# Design review of an antibody Fv against an Oleispira STAS domain protein

The target was a STAS domain-containing protein from Oleispira. Its binding site was a largely helical surface, with exposed leucines bordered by polar and charged side chains.

Target sequence: MSEGHQVECGERMTIEKVESLYSQLESALLEHGKIELIADRVQQCDTASLQLIVNLLKASKQQGHSVIWIKPSQAIINVAELLGLIEPLELTQHIVR

Starting Fv: VH: EVQLLESGGGLVQPGGSLRLSCAASGFTFSSYPFSWVRQAPGKGLEWVSAIGPDGGDTYYADSVKGRFTISRDNSKNTLYLQMNSLRAEDTAVYYCAKHDSGSDYWGQGTLVTVSS VL: DIQMTQSPSSLSASVGDRVTITCRASQSGIFIQNWYQQKPGKAPKLLIYAVDYLASGVPSRFSGSGSGTDFTLTISSLQPEDFATYYCQQIYSPSPWTFGQGTKVEIK

The two are predicted to dock like this:
């Protein structure tokens, strides 16, 4: 049973979608303190989107809030590895080595 | 122990071709993305190309697009750079680099000289 | 594409000095910013990734900071092994990944 607020990342985490996603996440953090990112359907993501999530994670930690990934897709993992963002995105426990 | 060994460098005339190889051992090759980075003698670093773990995503610097092709053979644990239409400005030491979020490993480099 | 310009191009410092190297992007954007160290005849070594994350095995005297267009590498107390050339790098998809021109840190 989840006590966190769930936010759906959709199929595309790209620059043209990122302002809406980020605004949604900021609002949810103000209200809930814990957010679960539902990312199992993400087929495409880019540098800008992932860097904004890194920024969100840093800010949430400083405020004592929690943001976690739920079933991040392989597309997210592959791009995060290419860009060197696995640890900044807190994806370490989601990778297979 | 992670090991990356570049090979295939040498002297070639302008307009010629070379294929660089980077043989990898000591880790699960297919789990990691790689890049090629070059350094002209006495100059700074220049990123050339990158490839995702499964070989599906490739990226190129503008200076090499259309002339260079990055590829990998995960069954042979080998990264490749096919370099065509070589120019004098392609003269450099070419490094392969394994990217592992916060823990890069680089080969020793192989020298490519493009000269008439 | 975003160009990264480092300042200074070279500097002289003594062991124990605090050293600051800056890297400026030609335009603002959302990109990943890294720092590398390279000693003569050696391959580069990652120091800082994603602006301020310390790479594995790198001493804590190294730190990164910055946002927008301005990024900084700081060495809090320079050690003999830190005399090297330092490169900043930006990664922006789908554009090319770019290194700055380098900053050489020499013994005064």
């Amino acid at each position: 049973m989840s006590e966190g607020h769930q936010v759906e990342c959709g199929e595309r985490m790209t620059i043209e979608k990122v302002e809406s996603l980020y605004s949604q996440l900021e609002s949810a953090l103000l209200e809930h303190g814990k957010i679960e990112l539902i990312a199992d359907r993400v087929q495409q993501c880019d540098t800008a989107s992932l860097q904004l999530i890194v920024n969100l994670l840093k800010a949430s930690k400083q405020q004592g809030h929690s943001v976690i990934w739920i079933k991040p897709s392989q597309a997210i993992i592959n791009v995060a590895e290419l860009l060197g963002l696995i640890e900044p995105l807190e994806l370490t426990q989601h990778i297979v080595r | 122990e992670v090991q990356l060994l570049e090979s295939g460098g040498g002297l070639v005339q302008p307009g010629g071709s070379l294929r660089l190889s980077c043989a990898a051992s000591g880790f699960t090759f297919s789990s990691y993305p790689f890049s090629w980075v070059r350094q002209a003698p006495g100059k700074g670093l220049e990123w050339v190309s990158a490839i995702g773990p499964d070989g599906g995503d490739t990226y190129y610097a503008d200076s090499v697009k259309g002339r260079f092709t990055i590829s990998r053979d995960n069954s042979k644990n080998t990264l490749y750079l096919q370099m065509n239409s070589l120019r004098a400005e392609d003269t450099a030491v070419y490094y392969c680099a394994k990217h592992d979020s916060g823990s890069d490993y680089w080969g020793q480099g192989t020298l490519v000289t493009v000269s008439s | 594409d975003i160009q990264m310009t480092q300042s200074p191009s070279s500097l002289s410092a003594s062991v124990g000095d605090r050293v600051t190297i800056t890297c400026r992007a030609s335009q603002s954007g959302i990109f990943i910013q890294n720092w590398y160290q390279q000693k003569p005849g050696k391959a580069p070594k990652l120091l800082i990734y994603a602006v301020d994350y310390l790479a594995s095995g790198v001493p804590s005297r190294f730190s990164g900071s910055g946002s927008g267009t301005d990024f900084t590498l700081t060495i809090s107390s320079l050690q003999p092994e830190d005399f090297a050339t330092y490169y900043c790098q930006q990664i922006y998809s789908p554009s090319p990944w770019t290194f700055g021109q380098g900053t050489k840190v020499e013994i005064k």

Numbering runs sequentially along each chain and follows no antibody scheme. All structures and outcomes described here were predicted computationally, and none was checked by experiment. Each variant was made from and compared with the baseline, the best design up to that point.

1. Light-chain Y53K replaced a CDR-L2 tyrosine that lay against target K58 and P88. Predicted affinity decreased sharply, and no reliable binding pose emerged. The mutation probably removed a useful ring surface while placing a positive charge beside the target's lysine. The starting design remained the baseline.

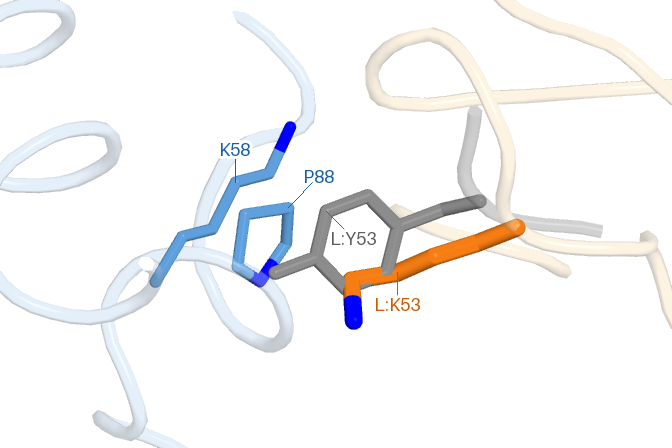
Light-chain Y53K is overlaid on the earlier pose, with the old side chain in gray, the new one in orange and target K58 and P88 in blue. Dashes in these pictures mark polar contacts in a single prediction; a bond that most other predictions lack is treated as absent in the text.

2. Light-chain I30L and D52I changed a CDR-L1 isoleucine touching target A48, Q51 and L52, and a CDR-L2 aspartate salt-bridged to target K58. A large decrease in predicted affinity followed, and both were dropped. The complex could not be modelled with confidence, so the effects of altered branching and lost charge could not be separated.

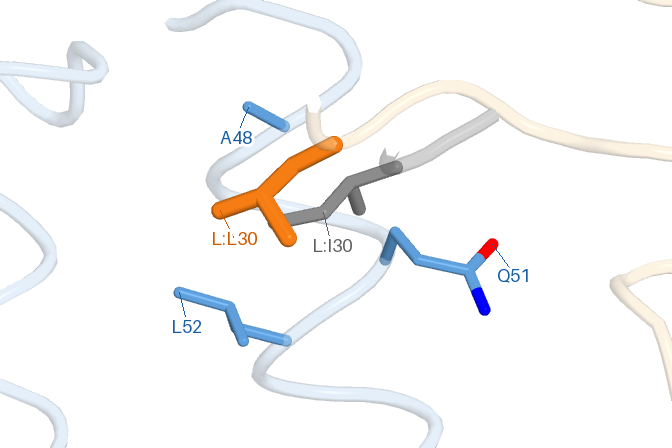
Light-chain I30L is shown with target A48, Q51 and L52.

3. Heavy-chain D100E lengthened a CDR-H3 acid that formed a salt bridge with target R97, while light-chain Y92D replaced a CDR-L3 tyrosine that grazed target T47. Predicted affinity increased, and this variant became the baseline. The salt bridge was gone, and the new side chains only brushed target E81 and T47, respectively. However, heavy-chain S101 gained hydrogen bonds to target E81 and the L85 backbone while losing one to the E87 backbone. A better-seated CDR-H3 may explain the gain, though neither mutation was tried alone.

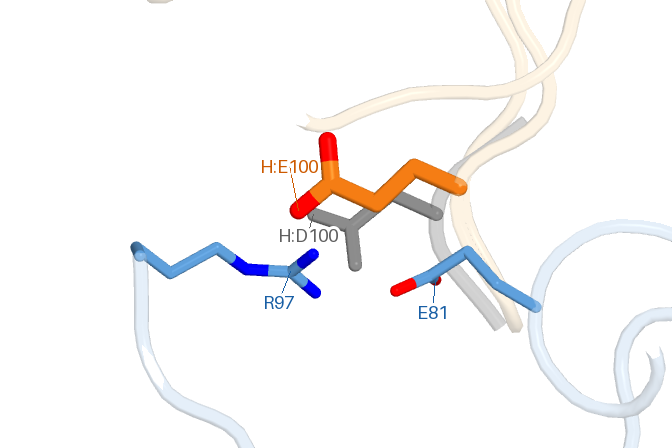
Heavy-chain D100E is shown with target E81 and R97.

4. Heavy-chain H99F and light-chain S93R altered a CDR-H3 histidine resting on target L82 and a CDR-L3 serine against target T47. Predicted affinity decreased steeply, leaving the baseline in place. There was no dependable pose to interpret, although either larger side chain might have crowded the interface.

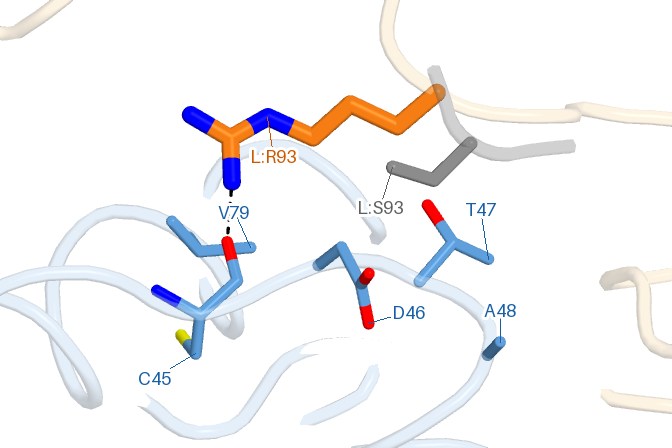
Light-chain S93R appears beside target C45, D46, T47, A48 and V79.

5. Light-chain I32V shortened a CDR-L1 residue that contacted target T47, L83 and L85. It came with light-chain V51T, at a CDR-L2 position without steady target contact. The pair increased predicted affinity and was carried forward. The new valine kept both leucine contacts and touched target Q51 in place of T47, while the threonine still made no lasting contact. The smaller hydrophobic side chain may have fitted better, but an indirect contribution from the threonine remained possible.

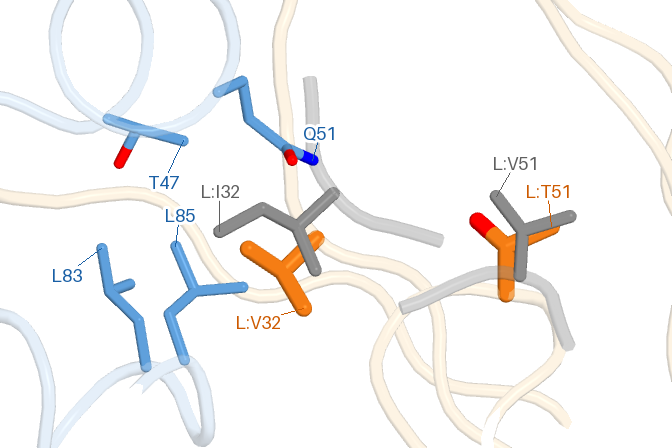
Light-chain I32V and V51T are shown with target T47, Q51, L83 and L85.

6. This variant combined heavy-chain P33V with light-chain V32L and S93N. The CDR-H1 proline had touched target E81 and L82, and the valine target Q51, L83 and L85. The serine had contacted target L83 and hydrogen-bonded through its backbone to T47. Predicted affinity decreased greatly, and none was kept. The new asparagine reached target V79 and the C45 backbone, but the leucine lost target Q51 and L83, and neighbouring light-chain F31 lost its backbone hydrogen bond to target Q51. Added bulk may have displaced CDR-L1, though no single mutation could be blamed.

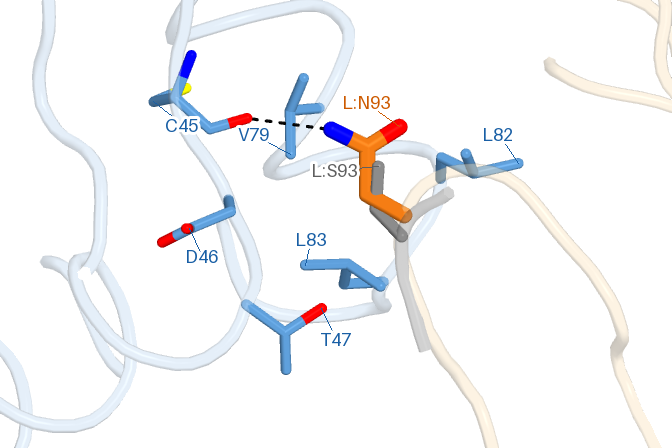
Light-chain S93N appears among target C45, D46, T47, V79, L82 and L83.

7. Heavy-chain S101R replaced the CDR-H3 serine that hydrogen-bonded to the backbone of target G84, L85 and I86 and, through its own backbone, to target E81. Predicted affinity decreased, so the serine stayed. Arginine lay against target I86 but made none of those bonds. This suggested that a short hydroxyl side chain could approach the target's main chain in a way that a long, charged one could not.

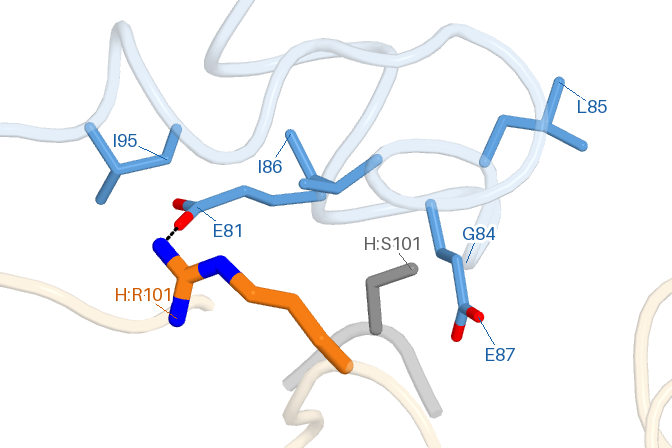
Heavy-chain S101R is shown with target E81, G84, L85, I86 and E87.

8. Heavy-chain S101E changed the same serine, together with heavy-chain Y32H at a CDR-H1 tyrosine that touched and hydrogen-bonded to target R97. The result was a decrease in predicted affinity, and the baseline stood. Histidine made no stable target contact. Glutamate bonded to the backbone of target L85, I86 and E87, but sat near the negative charge of E87. Repulsion, the lost arginine contact or both could have been responsible.

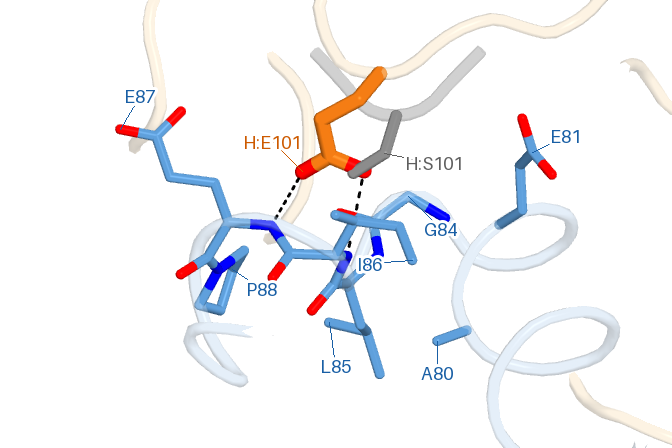
Heavy-chain S101E appears beside target E81 and the stretch from G84 to P88.

9. Light-chain F31W and V32T changed adjacent CDR-L1 residues. The phenylalanine's backbone had hydrogen-bonded to target Q51, and the valine had sat against target Q51, L83 and L85. Predicted affinity decreased, and the pair was discarded. Both new residues only skimmed the target, although some contacts formed elsewhere. Threonine's hydroxyl may have suited the leucines poorly, or the larger tryptophan may have shifted the loop.

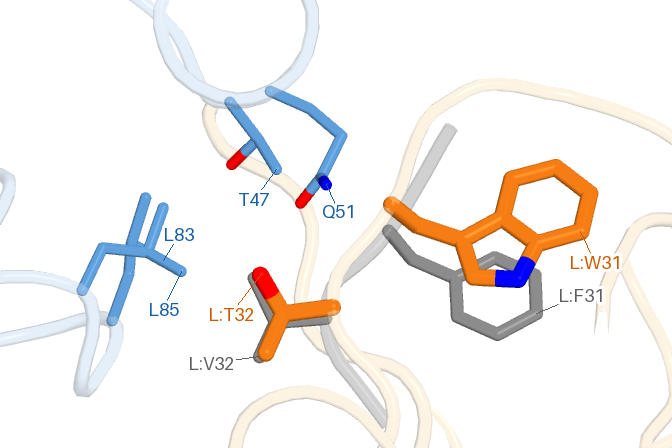
Light-chain V32T and F31W are shown with target T47, Q51, L83 and L85.

10. Heavy-chain Y32R was combined with light-chain Y53E and D92N. The heavy-chain tyrosine had hydrogen-bonded to target R97, the light-chain tyrosine had covered target K58, E87 and P88, and the aspartate had hydrogen-bonded to target T47. Predicted affinity decreased sharply, and the baseline was retained. Arginine formed a salt bridge with target E81 but approached the like-charged R97. Glutamate scarcely reached target K58, while asparagine preserved the bond to T47. Loss of the light-chain ring was a plausible cause, as in variant 1, with repulsion perhaps adding to it.

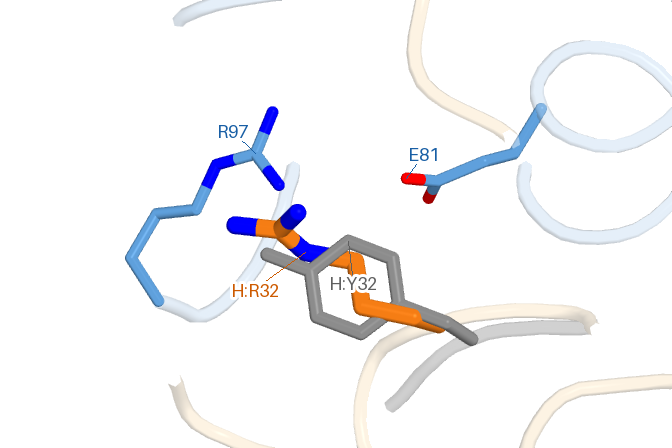
Heavy-chain Y32R appears with target E81 and R97.

11. Heavy-chain S31N changed a CDR-H1 serine in glancing contact with target V96 and R97. Alongside it, light-chain Y53F removed the hydroxyl from the ring on target K58, E87 and P88, and light-chain P96D changed a CDR-L3 residue with no steady contact. Predicted affinity increased, and all three entered the baseline. Asparagine lay against target R97 and bonded to it through its own backbone, phenylalanine kept target K58 and P88, and aspartate remained unengaged. Light-chain hydrogen bonds to target T47 and Q51 were lost, so the contacts did not clearly explain the gain.

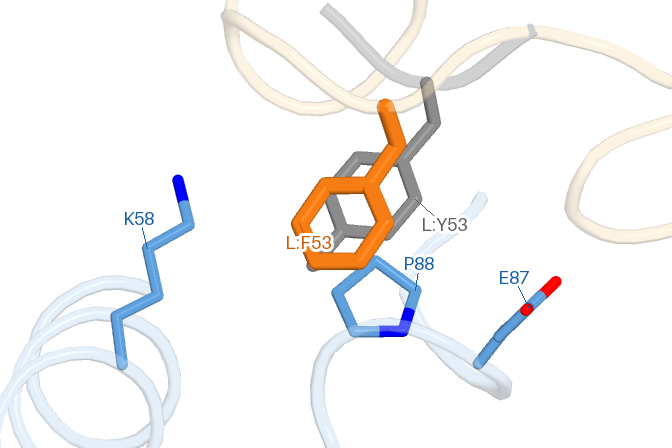
Light-chain Y53F is shown with target K58, E87 and P88.

12. Heavy-chain N31S reverted the asparagine at target R97, and light-chain Y49H replaced a framework tyrosine that hydrogen-bonded to target E87 and touched P88. Predicted affinity was essentially unchanged, and neither was adopted. Serine made only faint contact with target R97, while histidine kept target P88 and bonded to the G84 backbone. Either both mutations were tolerated or their effects offset each other.

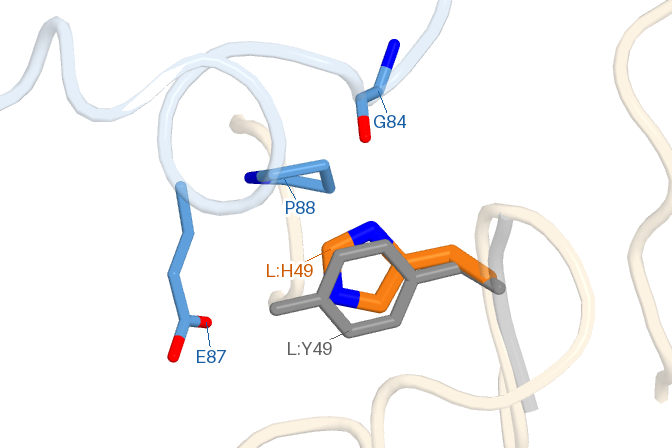
Light-chain Y49H appears beside target G84, E87 and P88.

13. Heavy-chain Y32F and light-chain Y49L replaced two tyrosines, the first against target R97 and the second at target E87 and P88. Together they decreased predicted affinity and were set aside. The contacts with target R97 and P88 survived, but leucine could not hydrogen-bond to target E87. Comparison with the histidine in variant 12 suggested that a polar ring was useful at light-chain position 49, although neither variant isolated it.

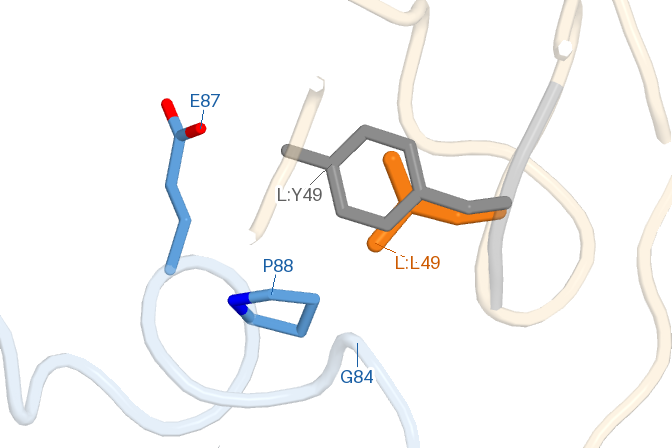
Light-chain Y49L is shown with target G84, E87 and P88.

14. Light-chain D52I, this time alone, replaced the aspartate paired with target K58. Predicted affinity decreased, and the aspartate was kept. Isoleucine touched the lysine without a salt bridge, light-chain F53 lost its contact with that lysine, and heavy-chain N31 lost its hydrogen bond to target R97. The cost may have come from this wider disturbance and could not be assigned to charge alone.

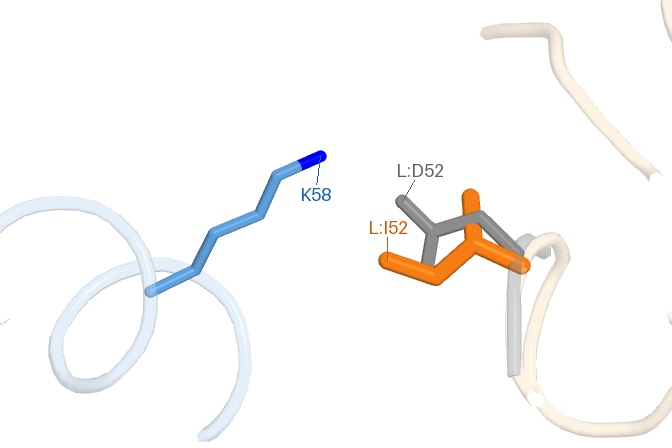
Light-chain D52I appears next to target K58.

15. Heavy-chain N31Q and light-chain V32Q put glutamine in place of the asparagine at target R97 and the valine on target L85. Predicted affinity showed a large decrease, so the baseline did not change. The heavy-chain glutamine preserved the earlier contacts, and the light-chain one kept target L85 and added a hydrogen bond to the L83 backbone. These contacts did not explain the loss, but burying a longer, polar side chain among leucines may have been costly.

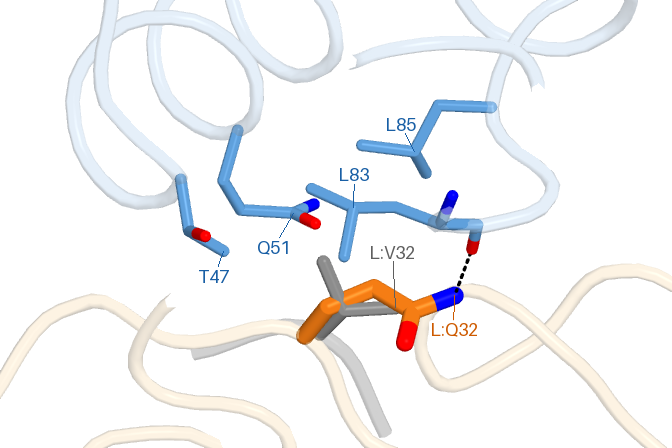
Light-chain V32Q is shown with target T47, Q51, L83 and L85.

16. Heavy-chain P53K replaced a CDR-H2 proline that rested on target N78. This single mutation increased predicted affinity and gave a new baseline. Lysine lay along target E81 and formed a salt bridge with it, the likely source of the gain. CDR-H3 also adjusted: heavy-chain H99 gained a hydrogen bond to the backbone of target L82, and heavy-chain S101 exchanged its bonds to target E81 and I86 for one to the E87 backbone.

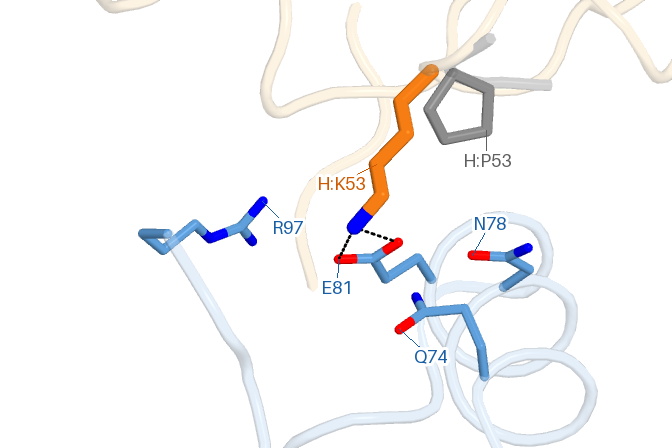
Heavy-chain P53K appears with target Q74, N78, E81 and R97.

17. Light-chain D52V changed the aspartate salt-bridged to target K58. Predicted affinity held about level, and the baseline was kept. Valine rested against the lysine, light-chain W97 gained contact with target L83, and light-chain A50 lost target P88. The salt bridge therefore seemed replaceable here. Valine's smaller size or the different baseline might explain why it fared better than isoleucine.

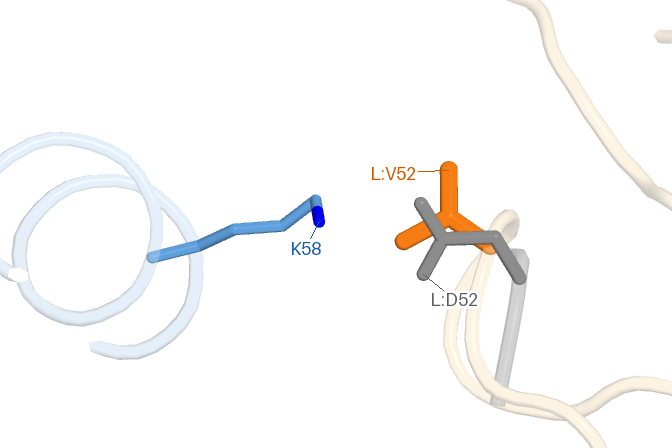
Light-chain D52V is shown next to target K58.

The best design was variant 16, whose predicted affinity was far higher than that of the starting Fv and whose interface was modelled with confidence. It carried heavy-chain S31N, P53K and D100E, and light-chain I32V, V51T, Y53F, Y92D and P96D.

Final Fv: VH: EVQLLESGGGLVQPGGSLRLSCAASGFTFSNYPFSWVRQAPGKGLEWVSAIGKDGGDTYYADSVKGRFTISRDNSKNTLYLQMNSLRAEDTAVYYCAKHESGSDYWGQGTLVTVSS VL: DIQMTQSPSSLSASVGDRVTITCRASQSGIFVQNWYQQKPGKAPKLLIYATDFLASGVPSRFSGSGSGTDFTLTISSLQPEDFATYYCQQIDSPSDWTFGQGTKVEIK

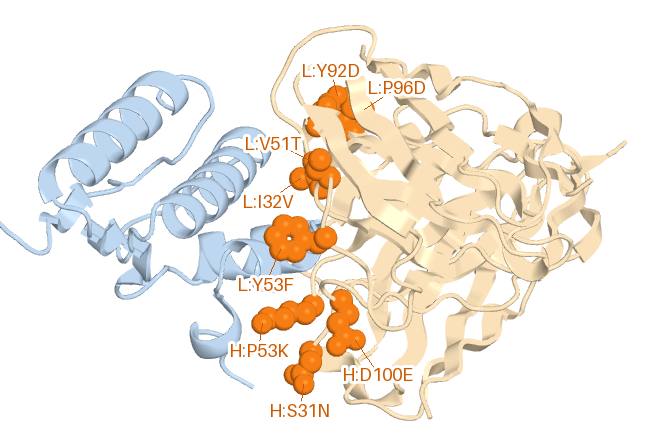
The whole final complex is shown with the target in pale blue, the binder in pale orange and the side chains that differ from the start as orange spheres.

Overall, the predictions favored close nonpolar coverage of the target's leucines. Heavy-chain P33, Y59 and H99 and light-chain P94 and W97 surrounded target L82, while light-chain I30 covered target A48, Q51 and L52. Against target L85, a compact valine appeared best at light-chain position 32, although every change there came with other mutations.

Around that core, the predictions favored a small hydrogen-bonding serine at heavy-chain position 101 for the target backbone from G84 to E87, and a lysine at heavy-chain position 53 for target E81. On the light chain, they favored an aromatic ring at position 53 over target K58 and P88 and, less certainly, a polar ring at position 49. Light-chain position 52 accepted aspartate or valine opposite target K58, whereas isoleucine fared worse.

The predictions disfavored charged replacements for the light-chain ring at position 53, long charged side chains at heavy-chain position 101, and probably larger or polar residues at light-chain position 32. An added hydrogen bond or salt bridge did not reliably increase predicted affinity, particularly when it came with a nearby like charge or a loss of packing.